Substitutions in a minibinder against a DUF2384 domain-containing protein

Target, a DUF2384 domain-containing protein from a Gemmatimonadota bacterium: MTIATTAPLGETAQILGVRYRLHNGFDLIEMSNRGIARSELIKLAEYLAISPGQLIRLLPISERTVQRHGDAKPFSRAVSEQVIQIASVAARGVAVFEDRDHFLYWLKQPCVALGNKVPLELLNSRFGADIVLNELGRIEHGVFA

Starting minibinder, 63 residues: SLAKRRNRLKILIYLTQNEIGWPQQAIAAGDHEARRELRRLQAKVRTLQRQYAETIEAMRRAA

Folding the sequences together gives this model.
């Protein structure tokens, strides 16, 4: 299951502060090719209630390189795809929890089901994002007793 | 609505069960003061589970 096929695309766009609608995975490709700018990165960090520095540590770019980056210049495709991936996971997580604050609390705490790893810290890779998405699916569809 | 209450209780149970991990590990490491916190969290889980079961039953009667 891929992020493009399971993410609430409207909420993903809203989290990043983009004005246009995302209808499908091809729109995500287009957005990643055009590139995310500093403003979208900052909006994601604000949405997650983390510092821009904390968010940058999840991305394939150094804080030093970001500091030198022009405000209006789009980030590379690799950085942009990762930003979009994290936003898509957040959109999915809020939909599952039906409460942004509960999702953000969960995101930032060690998770027993994930071997006491912090879900936010797993978002530094596609594999970690898939692990987080799988747990969100278990929360959504699981039976609790 | 009953469906919204069911989902909220499901999430609260999940989150509370996750919080239990810390005091359990502390007790295993010899910190016996964490037993009060463990009992508090376990009691909270039992209360939430009871409310969840009541909500499920109410939904069945309404269907």
């Amino acid at each position: 299951m891929t992020i493009a096929t399971t993410a609430p695309l409207g909420e993903t766009a809203q989290i990043l502060g983009v004005r246009y609608r995302l209808h499908n995975g091809f729109d995500l490709i287009e957005m990643s090719n055009r590139g995310i700018a500093r403003s979208e990165l900052i909006k994601l960090a604000e949405y997650l209630a983390i510092s821009p520095g904390q968010l940058i540590r999840l991305l394939p770019i150094s804080e030093r390189t970001v500091q030198r980056h022009g405000d209006a210049k789009p980030f590379s495709r690799a950085v942009s795809e990762q930003v979009i991936q994290i936003a898509s996971v957040a959109a999915r997580g809020v939909a599952v929890f039906e409460d942004r604050d509960h999702f953000l609390y969960w995101l930032k705490q060690p998770c027993v089901a994930l071997g006491n790893k912090v879900p936010l810290e797993l978002l530094n890779s596609r594999f970690g994002a898939d692990i987080v998405l799988n747990e969100l699916g278990r929360i959504e569809h699981g039976v609790f007793a | 609505s009953l469906a919204k209450r069911r989902n909220r209780l499901k999430i609260l149970i999940y989150l509370t069960q996750n919080e239990i991990g810390w005091p359990q590990q502390a007790i295993a490491a010899g910190d016996h003061e964490a037993r009060r916190e463990l009992r508090r969290l376990q009691a909270k889980v039992r209360t939430l589970q009871r409310q969840y079961a009541e909500t499920i039953e109410a939904m069945r009667r309404a269907a």

The site combines aromatic and aliphatic target residues (Phe97, His102, Tyr105, Trp106, Ile139, Phe144) with acidic Glu98 and Glu135 and the loop backbone at Pro110 and Val112. The binder lays its first helix across this surface. Throughout, residues numbered 63 or lower are the binder's, and higher numbers are the target's.

All structures and effects are computed, and none is confirmed by experiment. Each candidate derives from, and is compared with, the template, meaning the best design so far.

1. Tyr14→Phe with Gln25→Leu appears to leave predicted affinity far lower. Tyr14 hydrogen-bonds to target Trp106 and Glu135 while lying against Trp106, Ile139 and Phe144, whereas Gln25 only grazes Asn116. The candidate cannot be placed reliably on the target. Phenylalanine keeps the ring but lacks the hydroxyl, a likely cause that this pairing does not isolate.

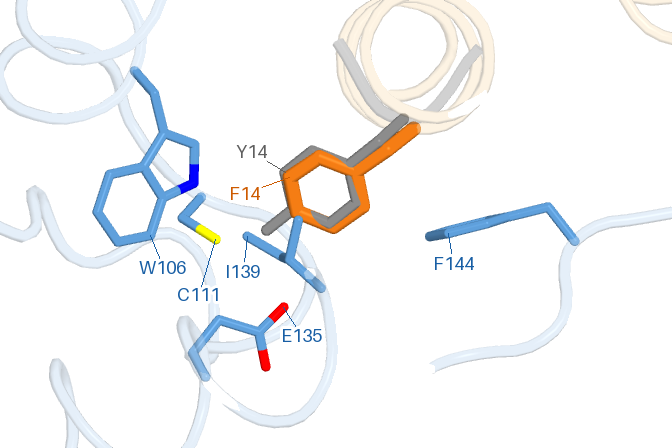
Tyr14→Phe laid onto the template's pose, with the old side chain gray, the new one orange, and target Trp106, Glu135, Ile139 and Phe144 blue. In every panel, a dashed line is a polar contact in that particular model; the text goes by what most predictions agree on, which may be fewer bonds.

2. The Arg6→Lys, Trp22→Leu candidate is predicted to bind more strongly and becomes the template. Both positions lie in the first helix, and neither holds a steady target contact before or after. One substitution keeps a positive charge and the other shrinks a hydrophobic side chain, but the contacts do not explain the gain.

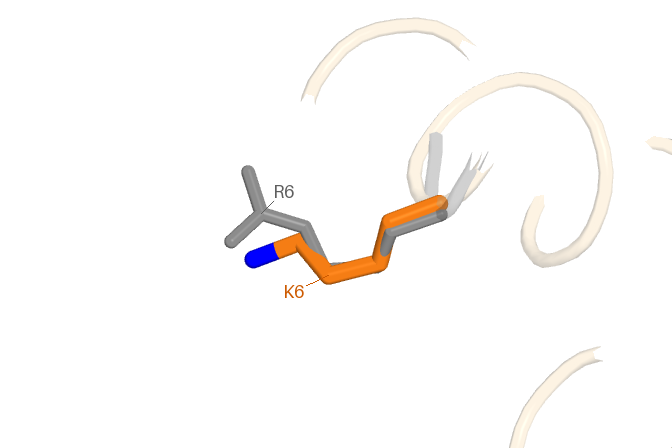
Arg6→Lys, with no target residue near enough to be drawn.

3. With Leu12→Lys and Gln49→Phe installed, the design is expected to be an inferior binder. Position 12 loses a marginal contact with target His102, while Phe49, in the second helix, gains packing against Phe144. The added aromatic contact is evidently insufficient. A charge near His102 may be costly, although either substitution could be responsible.

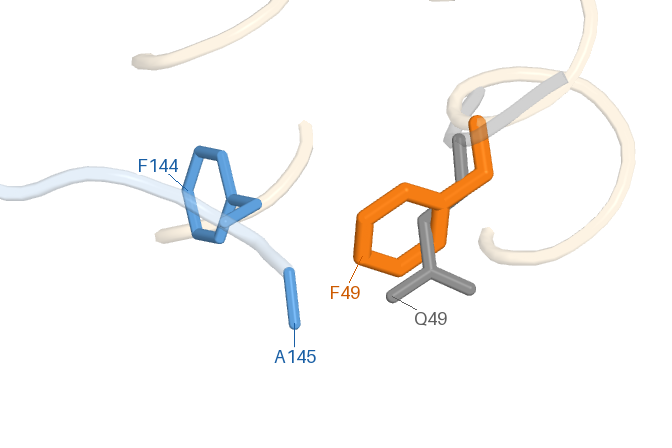
Gln49→Phe with target Phe144 and Ala145.

4. For Ile11→Ala, Leu15→Lys and Glu19→Gln, the computed effect on binding is strongly unfavorable. In the template, Ile11 rests on target Phe97, Leu15 fits against Phe97, His102 and Trp106, and Glu19 hydrogen-bonds to Tyr105. No dependable binding mode remains. Shortening one hydrophobic side chain and charging its neighbor plausibly undermines packing on this aromatic patch.

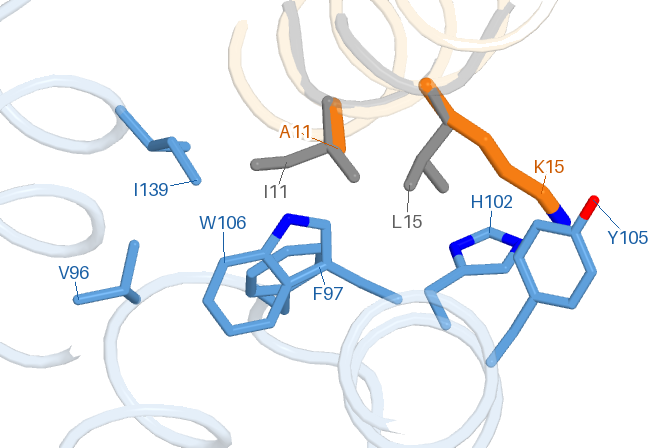
Leu15→Lys and Ile11→Ala laid onto the template's pose, with target Phe97, His102, Tyr105 and Trp106.

5. It would seem that Lys10→Trp with Leu15→Ile lowers modelled affinity. Lys10 hydrogen-bonds to the target backbone at Ile139 and Glu140 and leans on Phe144; tryptophan instead lies against Ile139, Gly142 and Val143. Ile15 exchanges Trp106 for Tyr105 as a packing partner. The binder shifts, bringing Lys6, Asn7 and Ile11 onto Val143 and parting Asn7 from Glu98. The new contacts apparently fail to repay those lost.

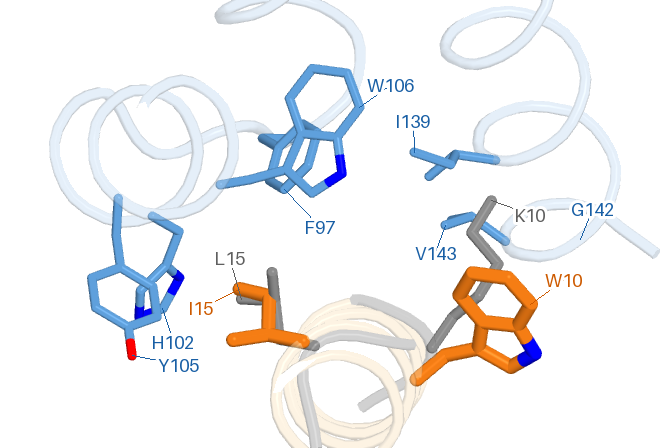
Lys10→Trp and Leu15→Ile with target Phe97, Tyr105, Trp106, Ile139 and Val143.

6. The Tyr14→Ile, Gln17→Tyr candidate is predicted to bind far less strongly, and its position on the target is uncertain. Gln17 merely brushes target Ala145, so the larger loss probably lies at position 14. Isoleucine is hydrophobic but supplies neither tyrosine's flat ring nor its hydrogen bonds to Trp106 and Glu135.

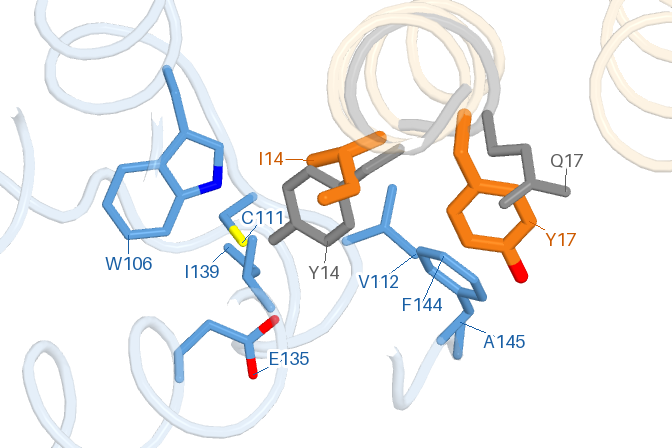
Tyr14→Ile and Gln17→Tyr with target Trp106, Glu135, Ile139 and Ala145.

7. With Lys10→Gln and Glu19→Trp in place, the design is modelled as a far inferior binder, without a trustworthy pose. Glutamine is shorter than lysine and lacks its charged amine, which suits the target's backbone carbonyls. Tryptophan replaces the carboxylate bonded to target Tyr105 with a bulky ring. Either change could unseat the helix.

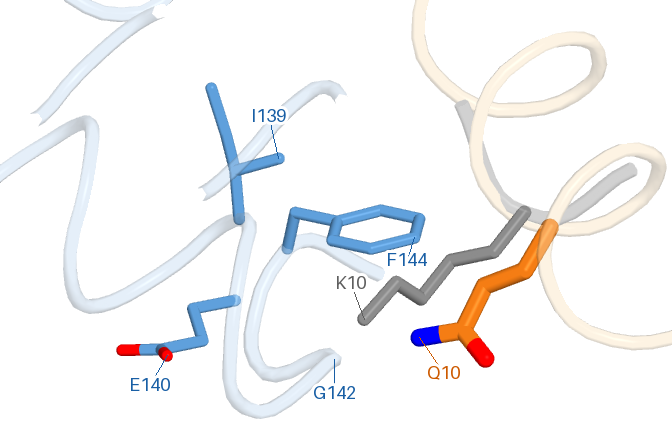
Lys10→Gln with target Ile139, Glu140, Gly142 and Phe144.

8. For Tyr14→Phe with Glu19→Lys, the predicted effect on binding is strongly unfavorable, and the pose is again unresolved. The hydroxyl that serves target Trp106 and Glu135 is removed, and the charge facing Tyr105 is reversed. Phe14 fares badly with different partner substitutions, which strengthens the inference that the hydroxyl matters.

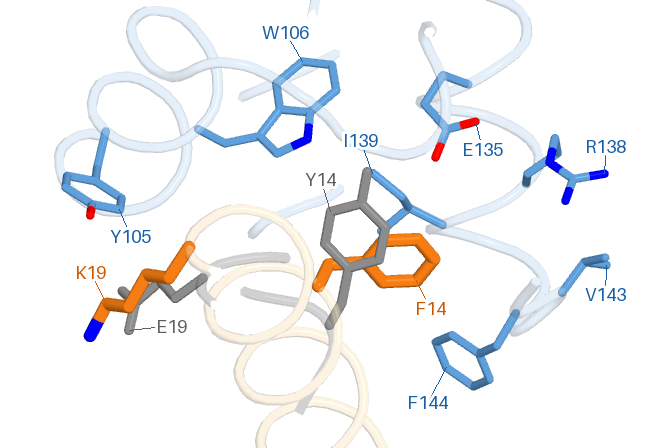
Tyr14→Phe and Glu19→Lys with target Tyr105, Trp106, Glu135 and Ile139.

9. Lys10→Tyr with Leu15→Glu appears to leave computed affinity far lower. No reliable complex emerges, so only the old contacts can guide interpretation. Tyrosine removes the amine that reaches the target backbone, and glutamate puts a carboxylate where leucine meets Phe97 and Trp106. Burying that charge is probably expensive.

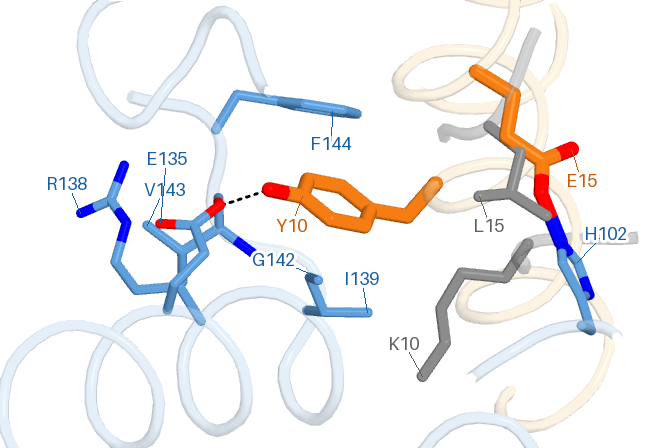
Lys10→Tyr and Leu15→Glu with target His102, Glu135, Ile139 and Phe144.

10. The Asn7→Gln, Val45→Leu candidate is expected to bind less strongly. Asn7 hydrogen-bonds to target Glu98 and rests against it, whereas the longer glutamine only skims Val96 and Glu98. Position 45, in the second helix, has no steady target contact in either form. Lys4 gains a salt bridge to Glu98, and Glu19 and Leu22 gain packing against Tyr105 and Pro110, respectively, but Lys10 loses its bond to Ile139. The lost hydrogen bonds may outweigh these additions.

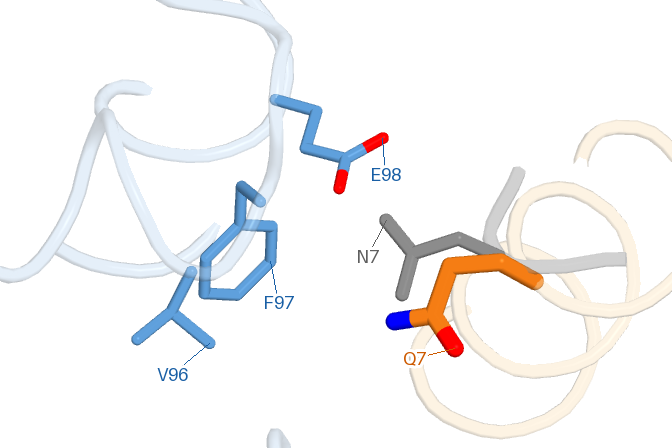
Asn7→Gln with target Val96, Phe97 and Glu98.

11. With Leu15→Ile, Glu19→Ser and Gln25→Phe installed, the design is predicted to be a far inferior binder. Ile15 again trades target Trp106 for Tyr105, suggesting that side-chain branching matters as well as hydrophobicity. The short Ser19 makes no hydrogen bond to Tyr105, Phe25 loses the faint contact with Asn116, and Asn7 no longer rests against Glu98.

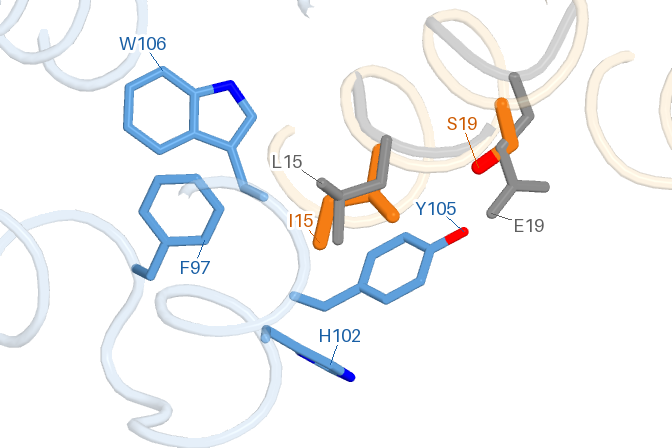
Leu15→Ile and Glu19→Ser with target Phe97, His102, Tyr105 and Trp106.

12. For Asn7→His, Val45→Leu and Ile56→Val, the computed effect on binding is favorable, and this candidate becomes the template. His7 stays against target Glu98 but hydrogen-bonds to the Val96 backbone instead, and Glu19 gains packing against Tyr105. Positions 45 and 56 have no steady target contact. Because Leu45 also occurs in candidate 10, histidine is the likelier source of the gain, although a contribution from the second helix is not excluded.

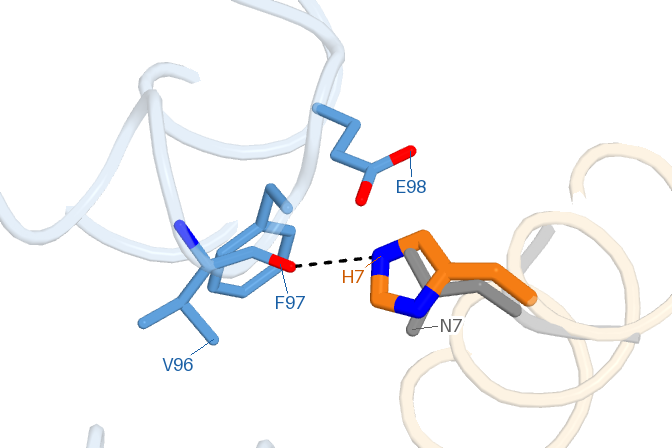
Asn7→His with target Val96, Phe97 and Glu98.

13. It would seem that Ile11→Leu, Glu19→Gln and Gln25→His leave predicted affinity far lower. In this template Ile11 meets target Phe97 and His102, but leucine keeps only Phe97. Gln19 retains the hydrogen bond to Tyr105 without the packing or the charge, and His25 remains marginal at Asn116. Shape at position 11 or charge at 19 may matter, but such modest contact changes hardly explain so large a loss.

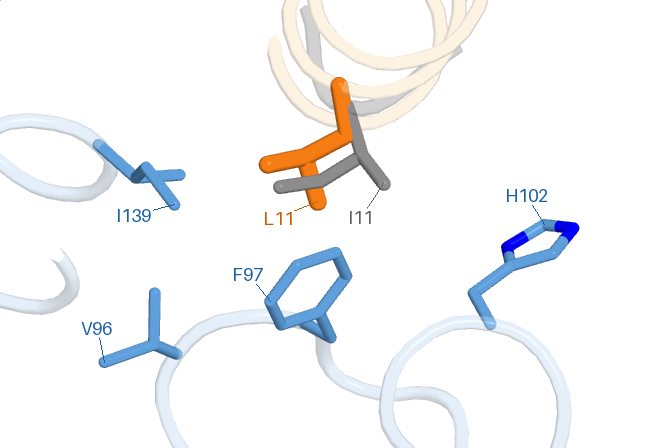
Ile11→Leu with target Val96, Phe97, His102 and Ile139.

14. The Leu15→Val, Glu19→Met candidate is modelled as binding far less strongly, with no well-defined placement. Valine is probably too short to span target Phe97, His102 and Trp106 as leucine does, and methionine is a poor replacement for the carboxylate that accepts a hydrogen bond from Tyr105.

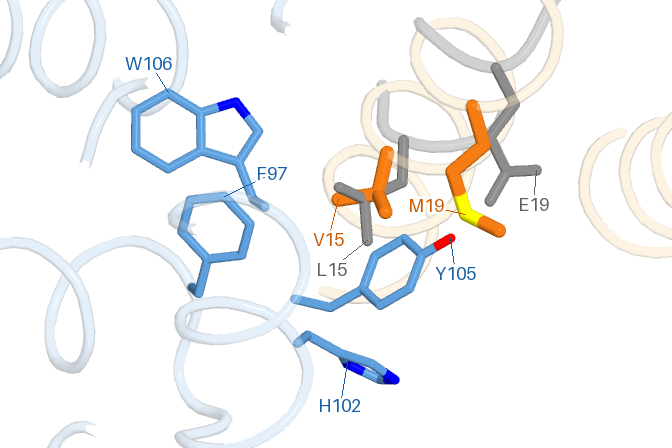
Leu15→Val and Glu19→Met with target Phe97, His102, Tyr105 and Trp106.

15. With Pro23→Ala and Tyr52→Ala installed, the design is expected to be a superior binder and becomes the template. Pro23 has no steady target contact, Tyr52 only grazes target Phe144 from the second helix, and neither alanine engages the target. Elsewhere, Tyr14 gains packing against Phe144 and Leu22 against Val112. The benefit is probably indirect: removing proline may relax the first helix, and removing tyrosine may make room around Phe144.

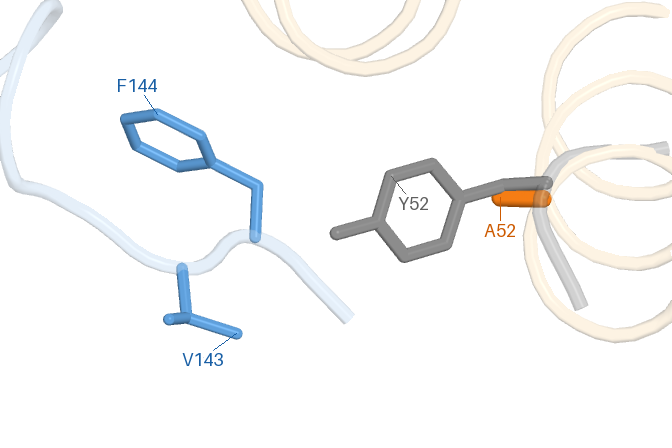
Tyr52→Ala with target Val143 and Phe144.

16. For Ile13→Glu, Leu15→Phe and Asn18→Gln, the predicted effect on binding is strongly unfavorable. Position 13 loses its light touch on target Phe144. Asn18 hydrogen-bonds to the backbone of Pro110 and Val112, but the longer glutamine keeps only Val112. Phe15 adds Tyr105 to leucine's partners, while Glu19 loses both its bond and its packing there, suggesting that the ring crowds it out. Lys10 also loses its bond to Ile139.

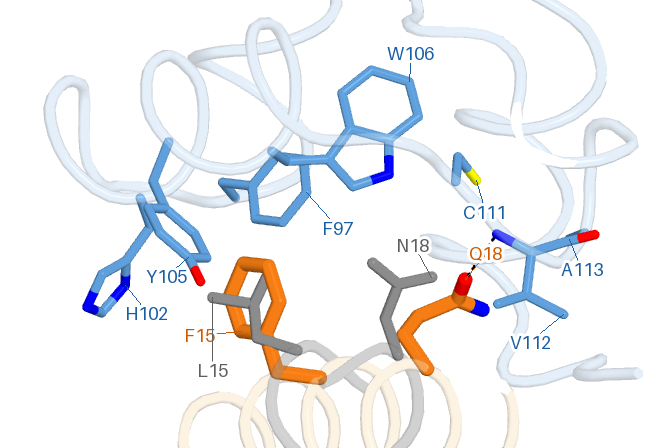
Leu15→Phe and Asn18→Gln with target Phe97, His102, Tyr105, Trp106 and Val112.

Candidate 15 is the best design overall, with a confidently modelled interface and predicted binding far better than the starting design's. It carries Arg6→Lys, Asn7→His, Trp22→Leu, Pro23→Ala, Val45→Leu, Tyr52→Ala and Ile56→Val.

Final sequence: SLAKRKHRLKILIYLTQNEIGLAQQAIAAGDHEARRELRRLQAKLRTLQRQAAETVEAMRRAA

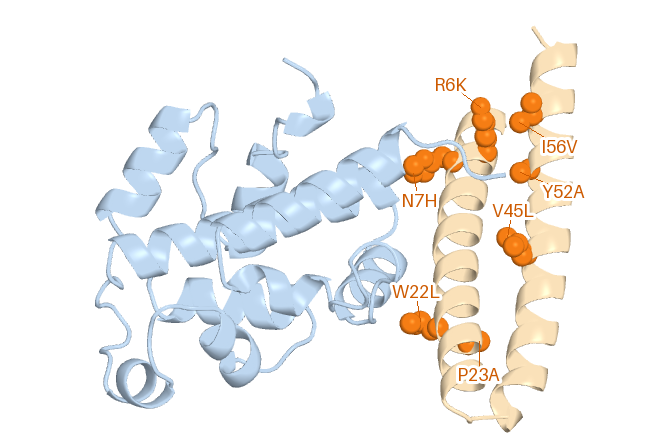
The whole final complex, with the target pale blue, the binder pale orange, and side chains that differ from the start as orange spheres.

The predictions favor a helix that presents closely fitting aliphatic side chains to the target's aromatic patch: Ile11 against Phe97, and Leu15 against Phe97, His102 and Trp106. Beside them, Tyr14 offers a ring for packing and a hydroxyl for Trp106 and Glu135, while Glu19 offers a carboxylate to Tyr105. Polar side chains of suitable length engage the target backbone: His7 at Val96, Lys10 at Ile139 and Glu140, and Asn18 at Pro110 and Val112. At the margins, Leu12 and Leu22 add packing, and Gln25 and Gln49 add hydrogen bonds.

The predictions disfavor losing the hydroxyl at position 14, replacing Lys10 or Glu19, putting glutamine at 7 or 18, and altering size, branching or charge at 11 and 15. These lessons are inferences, since every candidate combines substitutions. Added contacts alone do not ensure a gain, and the favored candidates leave the central residues intact while adjusting the edge of the interface and positions outside it.